# Reading a minibinder's interface with an SprT-like protein

The target is an SprT-like family protein from Microbacterium: MSDADYDFPRDEVVWEAGFAKERQYAIEHGVDVYVFESIDALHRATGITTISAQSRAFPQPTANGVGAIILLAQPVTLSAIVHEVTHVGLFWARRTARRKQRAYGWLADHPEQIAELIGNLSAVIWHSLPEEIARE

The starting design is a 78-residue minibinder: KTLEELQAELEQAMEDFDREFIRINREGERAIRAGEDPEEVKERTRKRNGKATRRAFFREGRIEKRMEEAKAALAAAQ

This is the structural model for those sequences.
């Protein structure tokens, strides 16, 4: 109950997992993933009624090393996962290039790291999902 | 409001969240240095950050909905 780093209705979460920092795969900080039982449950948790997924990259890791959360809803598609992981990667890239004036330079200088993050984190999340949650 | 004004509001909401998140973490660090039980402080900090994150989702969600409405209105005017 009080174990999540985020205040949302936990009784509507059907699956969750934490993915640890893994530098060799460009996973710079931990990522917690939550799957809600339905899109309506996701809307209640976020207040956003026009989405089927959401993510938040934190400006600092939490005490447990979590640098981002990803919120998904059944049925989970690979497309939704890749979309949210991409948001996390872009937010992390922007923050690591702090001083604002370096945001574009960071992306231009480190496209392989972003590509590795997107591929690796998306694949690990997808392969971790139970089949009854993942679409096909 | 214009789409540019809504984008600026979204950016401000995100910056406000970042500052609040960092402040909450700093308060927790200070509490541990002052001798509070680290496990109790970490749990309190997690709850505070979770509430801040949820408030940010709701605030940003309202702005994003208005931005989608503004984009639709511009498209319909063409």
């Amino acid at each position: 109950m009080s174990d999540a780093d985020y205040d949302f209705p936990r009784d509507e979460v059907v699956w969750e997992a934490g993915f640890a920092k893994e530098r060799q795969y460009a996973i710079e900080h931990g990522v917690d993933v939550y799957v809600f039982e339905s899109i309506d449950a996701l809307h209640r948790a976020t207040g956003i009624t026009t989405i089927s997924a959401q993510s938040r990259a934190f400006p600092q890791p939490t005490a447990n090393g979590v640098g981002a959360i990803i919120l998904l809803a059944q049925p989970v598609t690979l497309s939704a996962i890749v979309h949210e992981v991409t948001h996390v990667g872009l937010f992390w890239a922007r923050r690591t290039a702090r001083r604002k004036q370096r945001a574009y330079g960071w992306l231009a200088d480190h496209p392989e790291q972003i590509a590795e993050l997107i591929g690796n984190l998306s694949a690990v999340i997808w392969h971790s999902l139970p089949e009854e949650i993942a679409r096909e | 409001k214009t789409l540019e004004e809504l984008q600026a509001e979204l950016e401000q909401a995100m910056e406000d969240f970042d500052r609040e998140f960092i402040r909450i973490n700093r308060e927790g660090e200070r509490a541990i240095r002052a001798g509070e039980d680290p496990e109790e402080v970490k749990e309190r900090t997690r709850k505070r950050n979770g509430k801040a994150t949820r408030r940010a989702f709701f605030r940003e969600g309202r702005i994003e909905k208005r931005m989608e409405e503004a984009k639709a209105a511009l498209a319909a005017a063409q």

Two binder helices share the site. Helix 1 lies against the target loop carrying F58, P59 and Q60 and reaches the target's helical residues F91 and R95. Helix 2 runs past target D5 and D7 to a patch formed by T46, G47 and the strand residues Q54, S55, R56, I69 and L71.

Every structure and outcome here is a computed prediction, and none has been measured at the bench. Each round makes its swaps on the parent, the best design so far, and they carry forward only if the variant beats it.

## Round 1

On helix 2, R46 forms a salt bridge with target D5, and F57 sits against target T46, Q54, S55, R56, I69 and L71. What do R46->Y and F57->S do together?

The variant is predicted to bind worse, and it finds no reliable position on the target. Serine probably cannot fill the space the ring leaves, though the lost charge may also count.

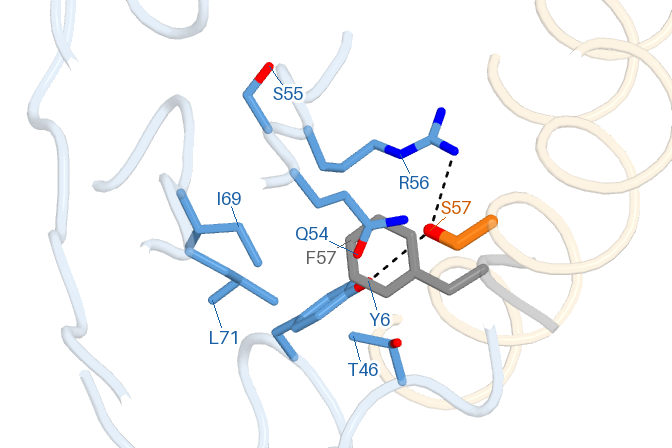
Binder F57->S near target T46, R56, I69 and L71, with the old side chain in gray, the new one in orange and the target's residues in blue. In every panel, a dashed line is a polar contact in that particular model; the text follows the consensus of the predictions, so the two can differ.

## Round 2

N25 on helix 1 hydrogen-bonds to target Q60, while K47 on helix 2 only grazes target S2. How will N25->T and K47->H fare?

Predicted binding is worse, and the binder's placement is uncertain. Threonine may be too short to reach Q60, but the two swaps cannot be judged separately.

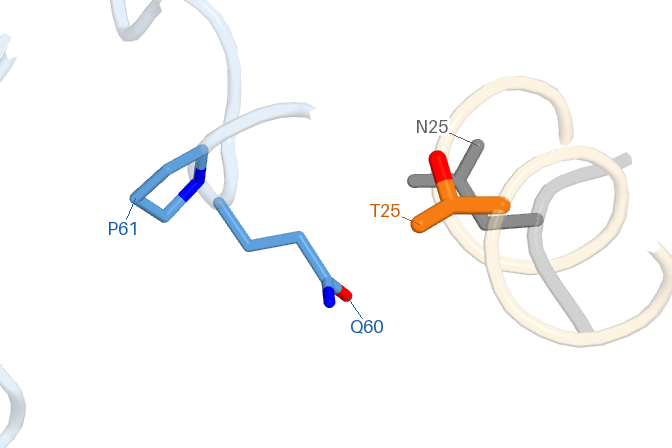
Binder N25->T beside target Q60 and P61.

## Round 3

Binder R46 pairs with target D5, and E68, farther along helix 2, has no consistent partner. What follows from R46->N with E68->L?

This design is predicted to bind better and becomes the parent, with both swaps kept. N46 hydrogen-bonds to the backbone of target A63, and L68 rests against target T50. A short amide holding a loop may serve better than a flexible salt bridge, although either swap could supply the gain.

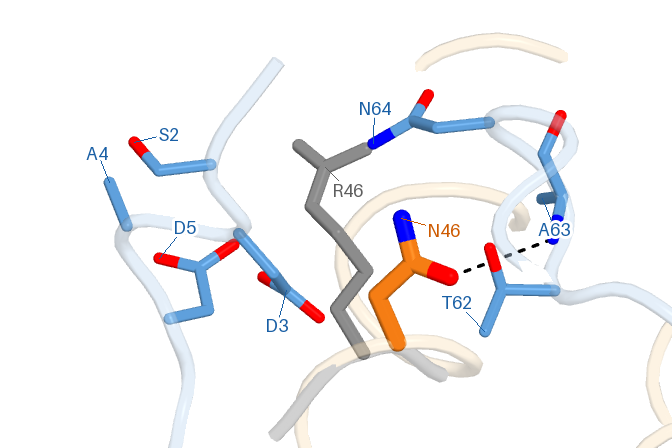
Binder R46->N among target D5, T62, A63 and N64.

## Round 4

The ring of F21, on helix 1, lies against target F58 and P59. What happens with F21->T alone?

It is predicted to bind far worse, with no convincing docked arrangement. Aromatic rings pack well against both phenylalanine and proline, and a small, polar threonine probably leaves that surface uncovered.

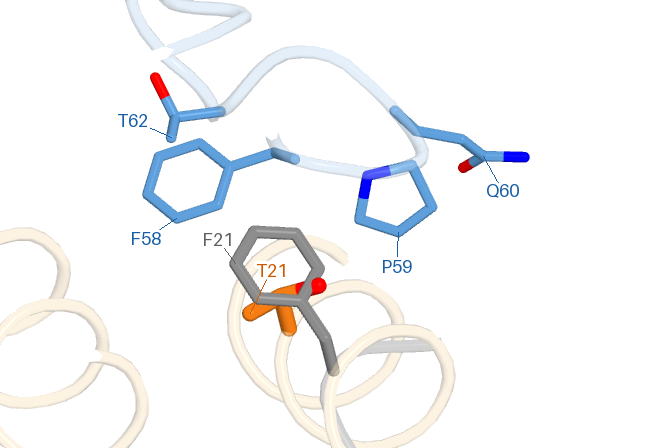
Binder F21->T facing target F58 and P59.

## Round 5

On helix 2, K42 leans on target A63, and E60 makes a salt bridge with target R56. Where do K42->L and E60->D take the design?

Modelled binding is much worse, and no dependable complex emerges. Leucine removes a charge, while aspartate keeps one but has less reach toward R56. Either change could be responsible.

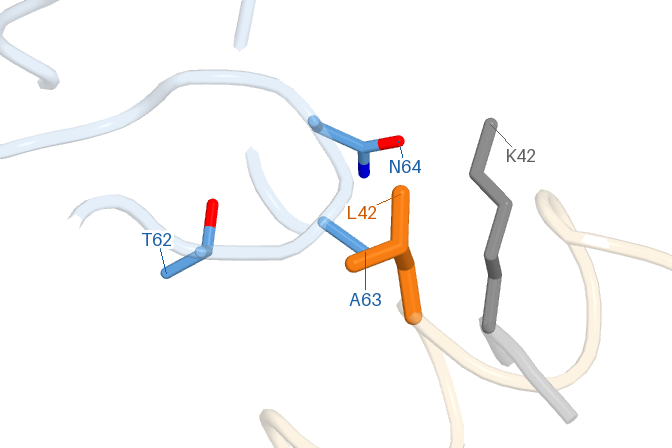
Binder K42->L, laid onto the parent's pose, near target T62, A63 and N64.

## Round 6

Suppose the binder lysine beside target A63 stays positive. What does K42->R give when E60->D again shortens the partner of target R56?

Once more the design is predicted to bind far worse and cannot be placed with confidence. Suspicion falls on the shared aspartate, although position 42 might simply tolerate neither replacement.

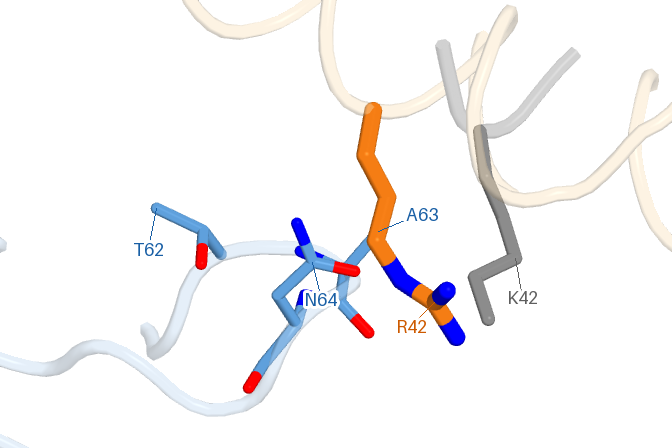
Binder K42->R, overlaid on the parent's pose, beside target T62, A63 and N64.

## Round 7

Binder N25 hydrogen-bonds to target Q60, and T53 on helix 2 touches target Y6. What comes of two aromatic swaps, N25->W and T53->Y?

The prediction is far worse binding, without a settled pose. One or both rings may crowd the interface, and tryptophan also gives up the amide that met Q60.

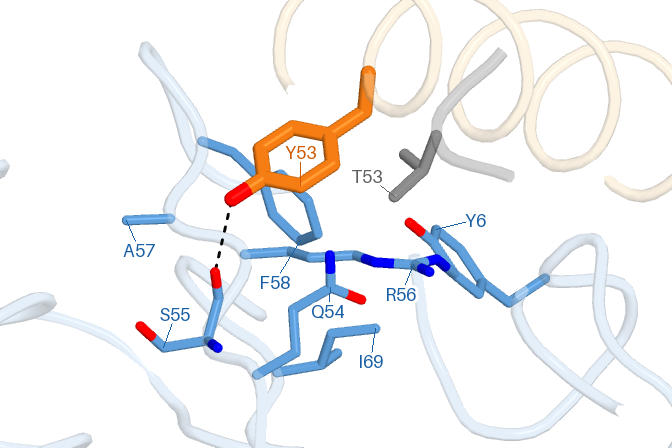
Binder T53->Y near target Y6, R56, F58 and I69.

## Round 8

In the parent, R54 on helix 2 hydrogen-bonds to the backbone of target D7 and lies against target F8. How does the design respond to R54->P?

It is expected to bind worse. P54 touches D7 and F8, and binder G50 gains a backbone hydrogen bond with D7. That apparently cannot offset losing arginine's hydrogen bond and placing a proline, with no backbone NH, inside a helix.

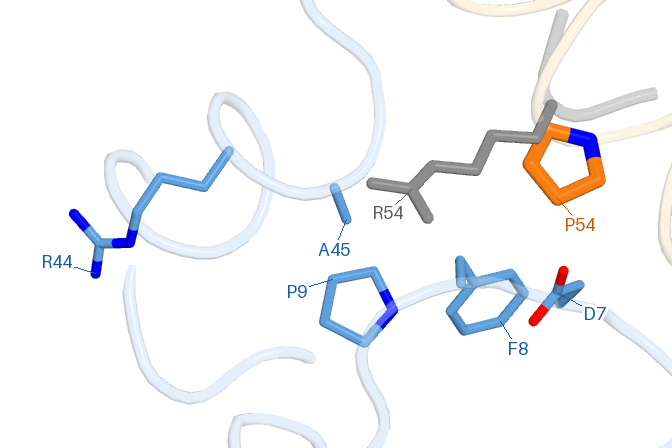
Binder R54->P with target D7, F8, R44 and A45.

## Round 9

Binder F21 covers target F58 and P59, and binder L68 meets target T50. What should we expect from F21->W and L68->S?

Predicted binding is far worse. W21 keeps both partners, reaches target T62 and hydrogen-bonds to the backbone of target Q60. Binder D18 also gains a salt bridge with target R98. However, S68 leaves T50, and binder N46 loses its bond to target A63. The larger ring may displace that loop, though serine could share the blame.

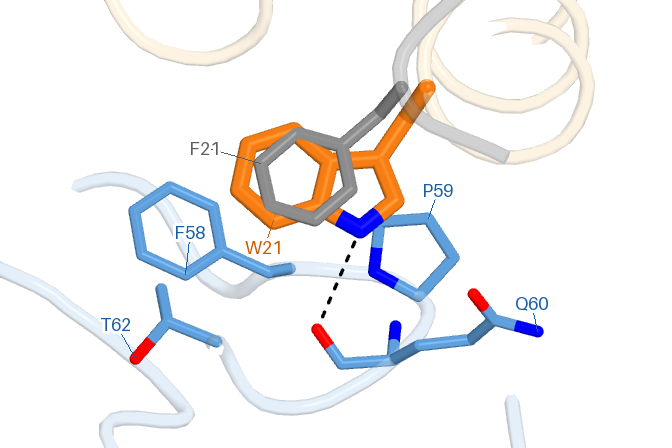
Binder F21->W against target F58, P59, Q60 and T62.

## Round 10

On helix 2, G50 brushes target Y6 and D7. The binder's own F58 lies on target A45, T46 and G47, sharing a backbone hydrogen bond with T46. How do G50->S and F58->Q play out?

The pair is predicted to bind worse. S50 hydrogen-bonds to the backbone of target D5, Y6 and D7, but Q58 hardly reaches T46, and binder F57 loses T46 too. The lost aromatic packing seems to outweigh the new polar bonds.

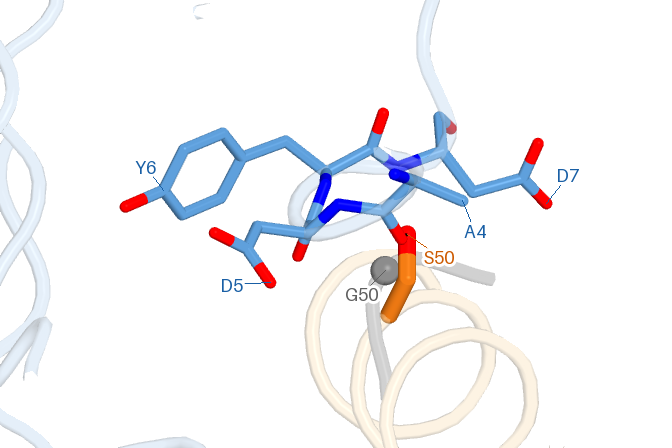
Binder G50->S alongside target D5, Y6 and D7.

## Round 11

Binder F57 contacts target T46, Q54, R56, I69 and L71, while its neighbour F58 covers target A45 through G47. What if we make F57->L and F58->W?

Computed binding is much worse. L57 keeps only Q54 and R56, while W58 holds T46 and G47 and hydrogen-bonds to the T46 backbone. Losing the hydrophobic pair I69 and L71 is a plausible cause, but neither swap is tested alone.

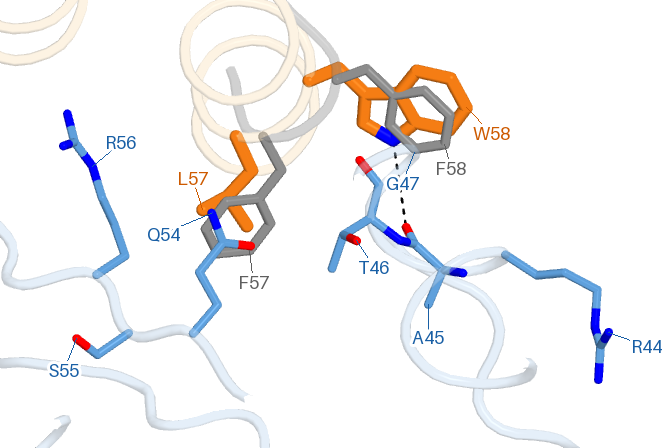
Binder F57->L and F58->W near target T46, G47, Q54 and R56.

## Round 12

On helix 2, K51 rests against target D7, and G61 just skims target I48. What is the effect of K51->Y with G61->Y?

This variant is predicted to bind far worse, and its position on the target is unresolved. Glycine may allow a close approach that tyrosine blocks, though the ring at 51 could also interfere.

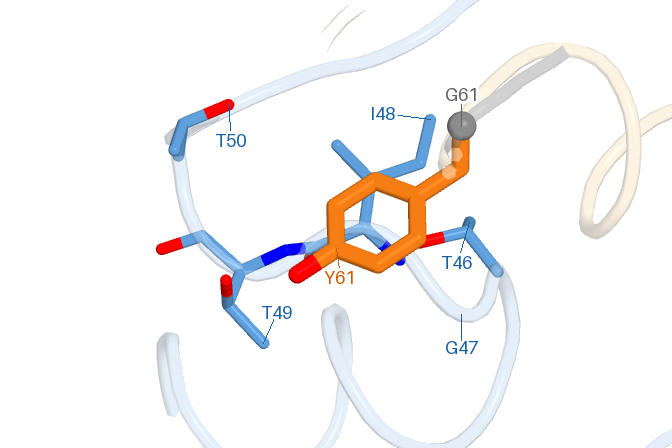
Binder G61->Y, laid onto the parent's pose, near target G47, I48 and T50.

## Round 13

Binder K51 touches target D7, and binder L68 touches target T50. How about K51->L together with L68->E, which restores the starting glutamate?

Predicted binding is better, and both swaps pass into the new parent. L51 and E68 keep the same partners, and binder N46 gains a hydrogen bond to target N64. These small changes do not clearly explain the gain, but touching T50 evidently does not require leucine.

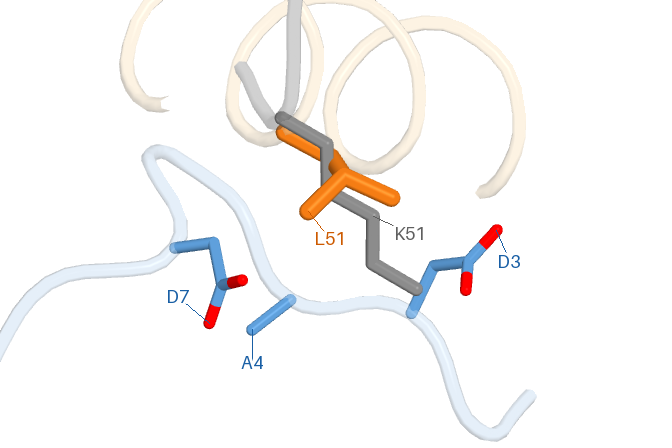
Binder K51->L near target D3, A4 and D7.

## Round 14

E64 on helix 2 makes only glancing contact with target I48. Which way does E64->L move the prediction?

The design is predicted to bind better, so L64 joins the parent. It touches target I48 and T50 only lightly, while binder R54 and F57 both gain contact with target Y6. A nonpolar side chain may suit the neighbourhood of I48 better than a charge, letting the helix settle.

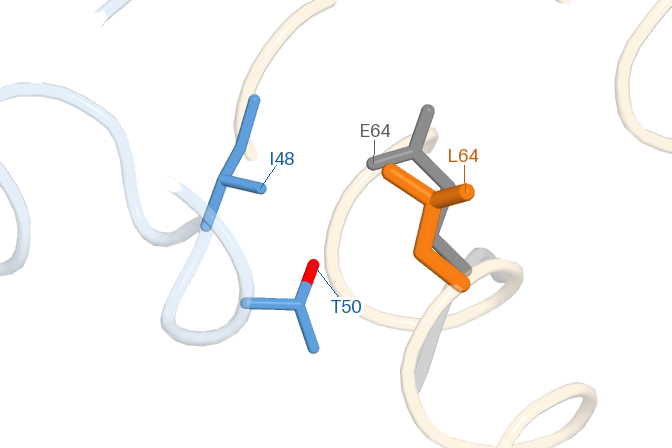
Binder E64->L beside target I48 and T50.

## Round 15

On helix 1, F17 lies against target R56 and F58, and F21 against target F58 and P59. What do F17->Y and F21->M bring?

They are predicted to make binding far worse. M21 keeps its partners, but Y17 loses target F58, and binder R54 and F57 lose target Y6. The two phenylalanines probably enclose target F58 in a way this pair cannot.

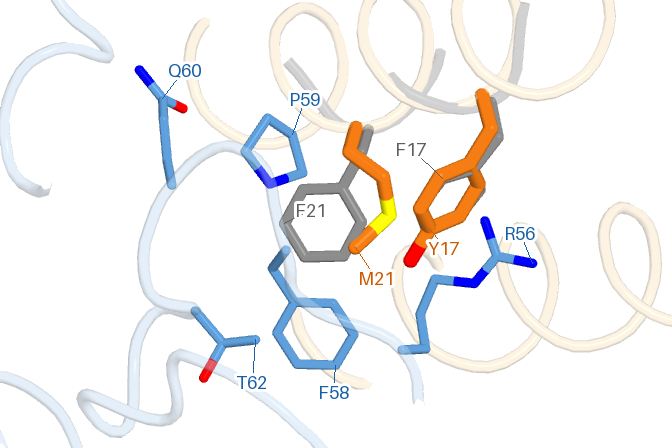
Binder F17->Y and F21->M around target R56, F58 and P59.

## Round 16

F21->Y adds one hydroxyl to the binder ring that lies on target F58 and P59. What difference does it make?

The variant is predicted to bind much worse. Y21 touches the same residues, so the contacts offer no explanation. One possibility is that the hydroxyl is shielded from water without finding a hydrogen-bond partner.

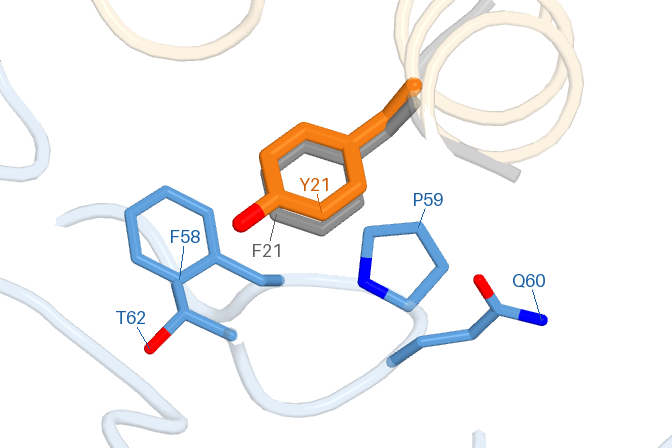
Binder F21->Y next to target F58, P59, Q60 and T62.

## Round 17

Binder F17 sits against target R56 and F58. How does F17->K compare with the parent?

Expected binding is far worse, with no trustworthy pose. Lysine removes the ring and brings a positive charge near R56, so lost packing and repulsion may both contribute.

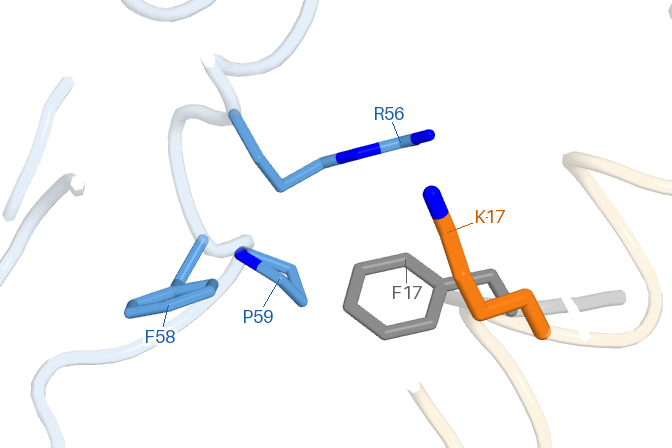
Binder F17->K, overlaid on the parent's pose, near target R56, F58 and P59.

## Round 18

Binder N46 hydrogen-bonds to the backbone of target A63. Binder R54 now lies against target Y6 and F8 and bonds to the backbone of target D7, R44 and A45. What results from N46->D and R54->W?

The design is predicted to bind far worse and has no well-defined placement. Aspartate lacks asparagine's hydrogen-bond donor, and tryptophan is unlikely to bridge several backbone carbonyls as arginine can. Either loss could matter.

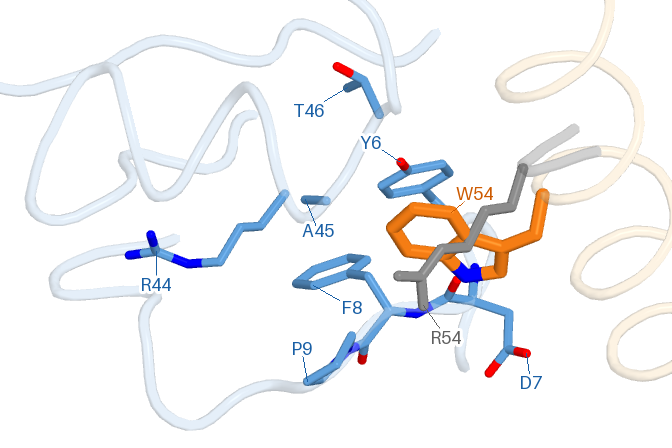
Binder R54->W, laid onto the parent's pose, among target Y6, D7, F8, R44 and A45.

## What this target wants

The best design overall comes from round 14: KTLEELQAELEQAMEDFDREFIRINREGERAIRAGEDPEEVKERTNKRNGLATRRAFFREGRILKRMEEAKAALAAAQ

It carries R46->N, K51->L and E64->L, has a confidently modelled interface, and is predicted to bind far better than the start.

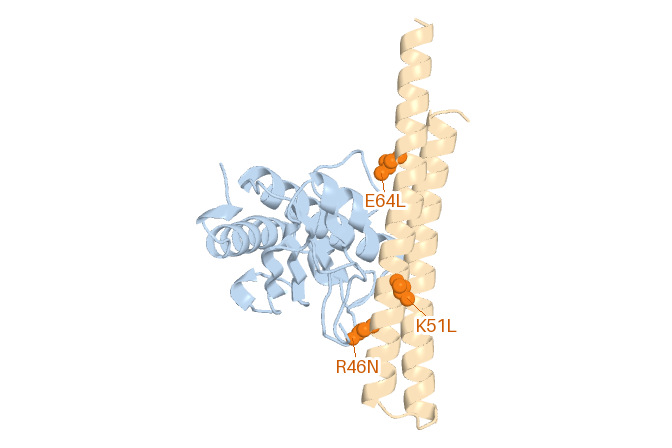
The whole final complex, with the target in pale blue, the binder in pale orange and the side chains that differ from the start as orange spheres.

The predictions favor an interface built on phenylalanines. Binder F17 and F21 cover target R56, F58 and P59, binder F57 reaches target I69 and L71, and binder F58 lies over target A45 through G47. The evidence is clearest at positions 17 and 21, where single swaps are costly, even tyrosine at 21.

Around those rings, they favor polar side chains with suitable reach: binder R54 and N46 for the target's backbone, N25 for target Q60, and E60 for target R56. Most of these preferences rest on paired swaps. Binder M14, D18 and I22 also contact the target but are never varied.

At the edge of the interface, the predictions favor leucine over glutamate at binder position 64, while leucine at 51 is supported only together with E68. They argue against replacing the phenylalanines, putting proline at 54 and, less certainly, shortening E60 or adding large rings at binder positions 25, 53 and 61. Extra hydrogen bonds do not improve predicted binding in the variants that gain them while giving up existing packing.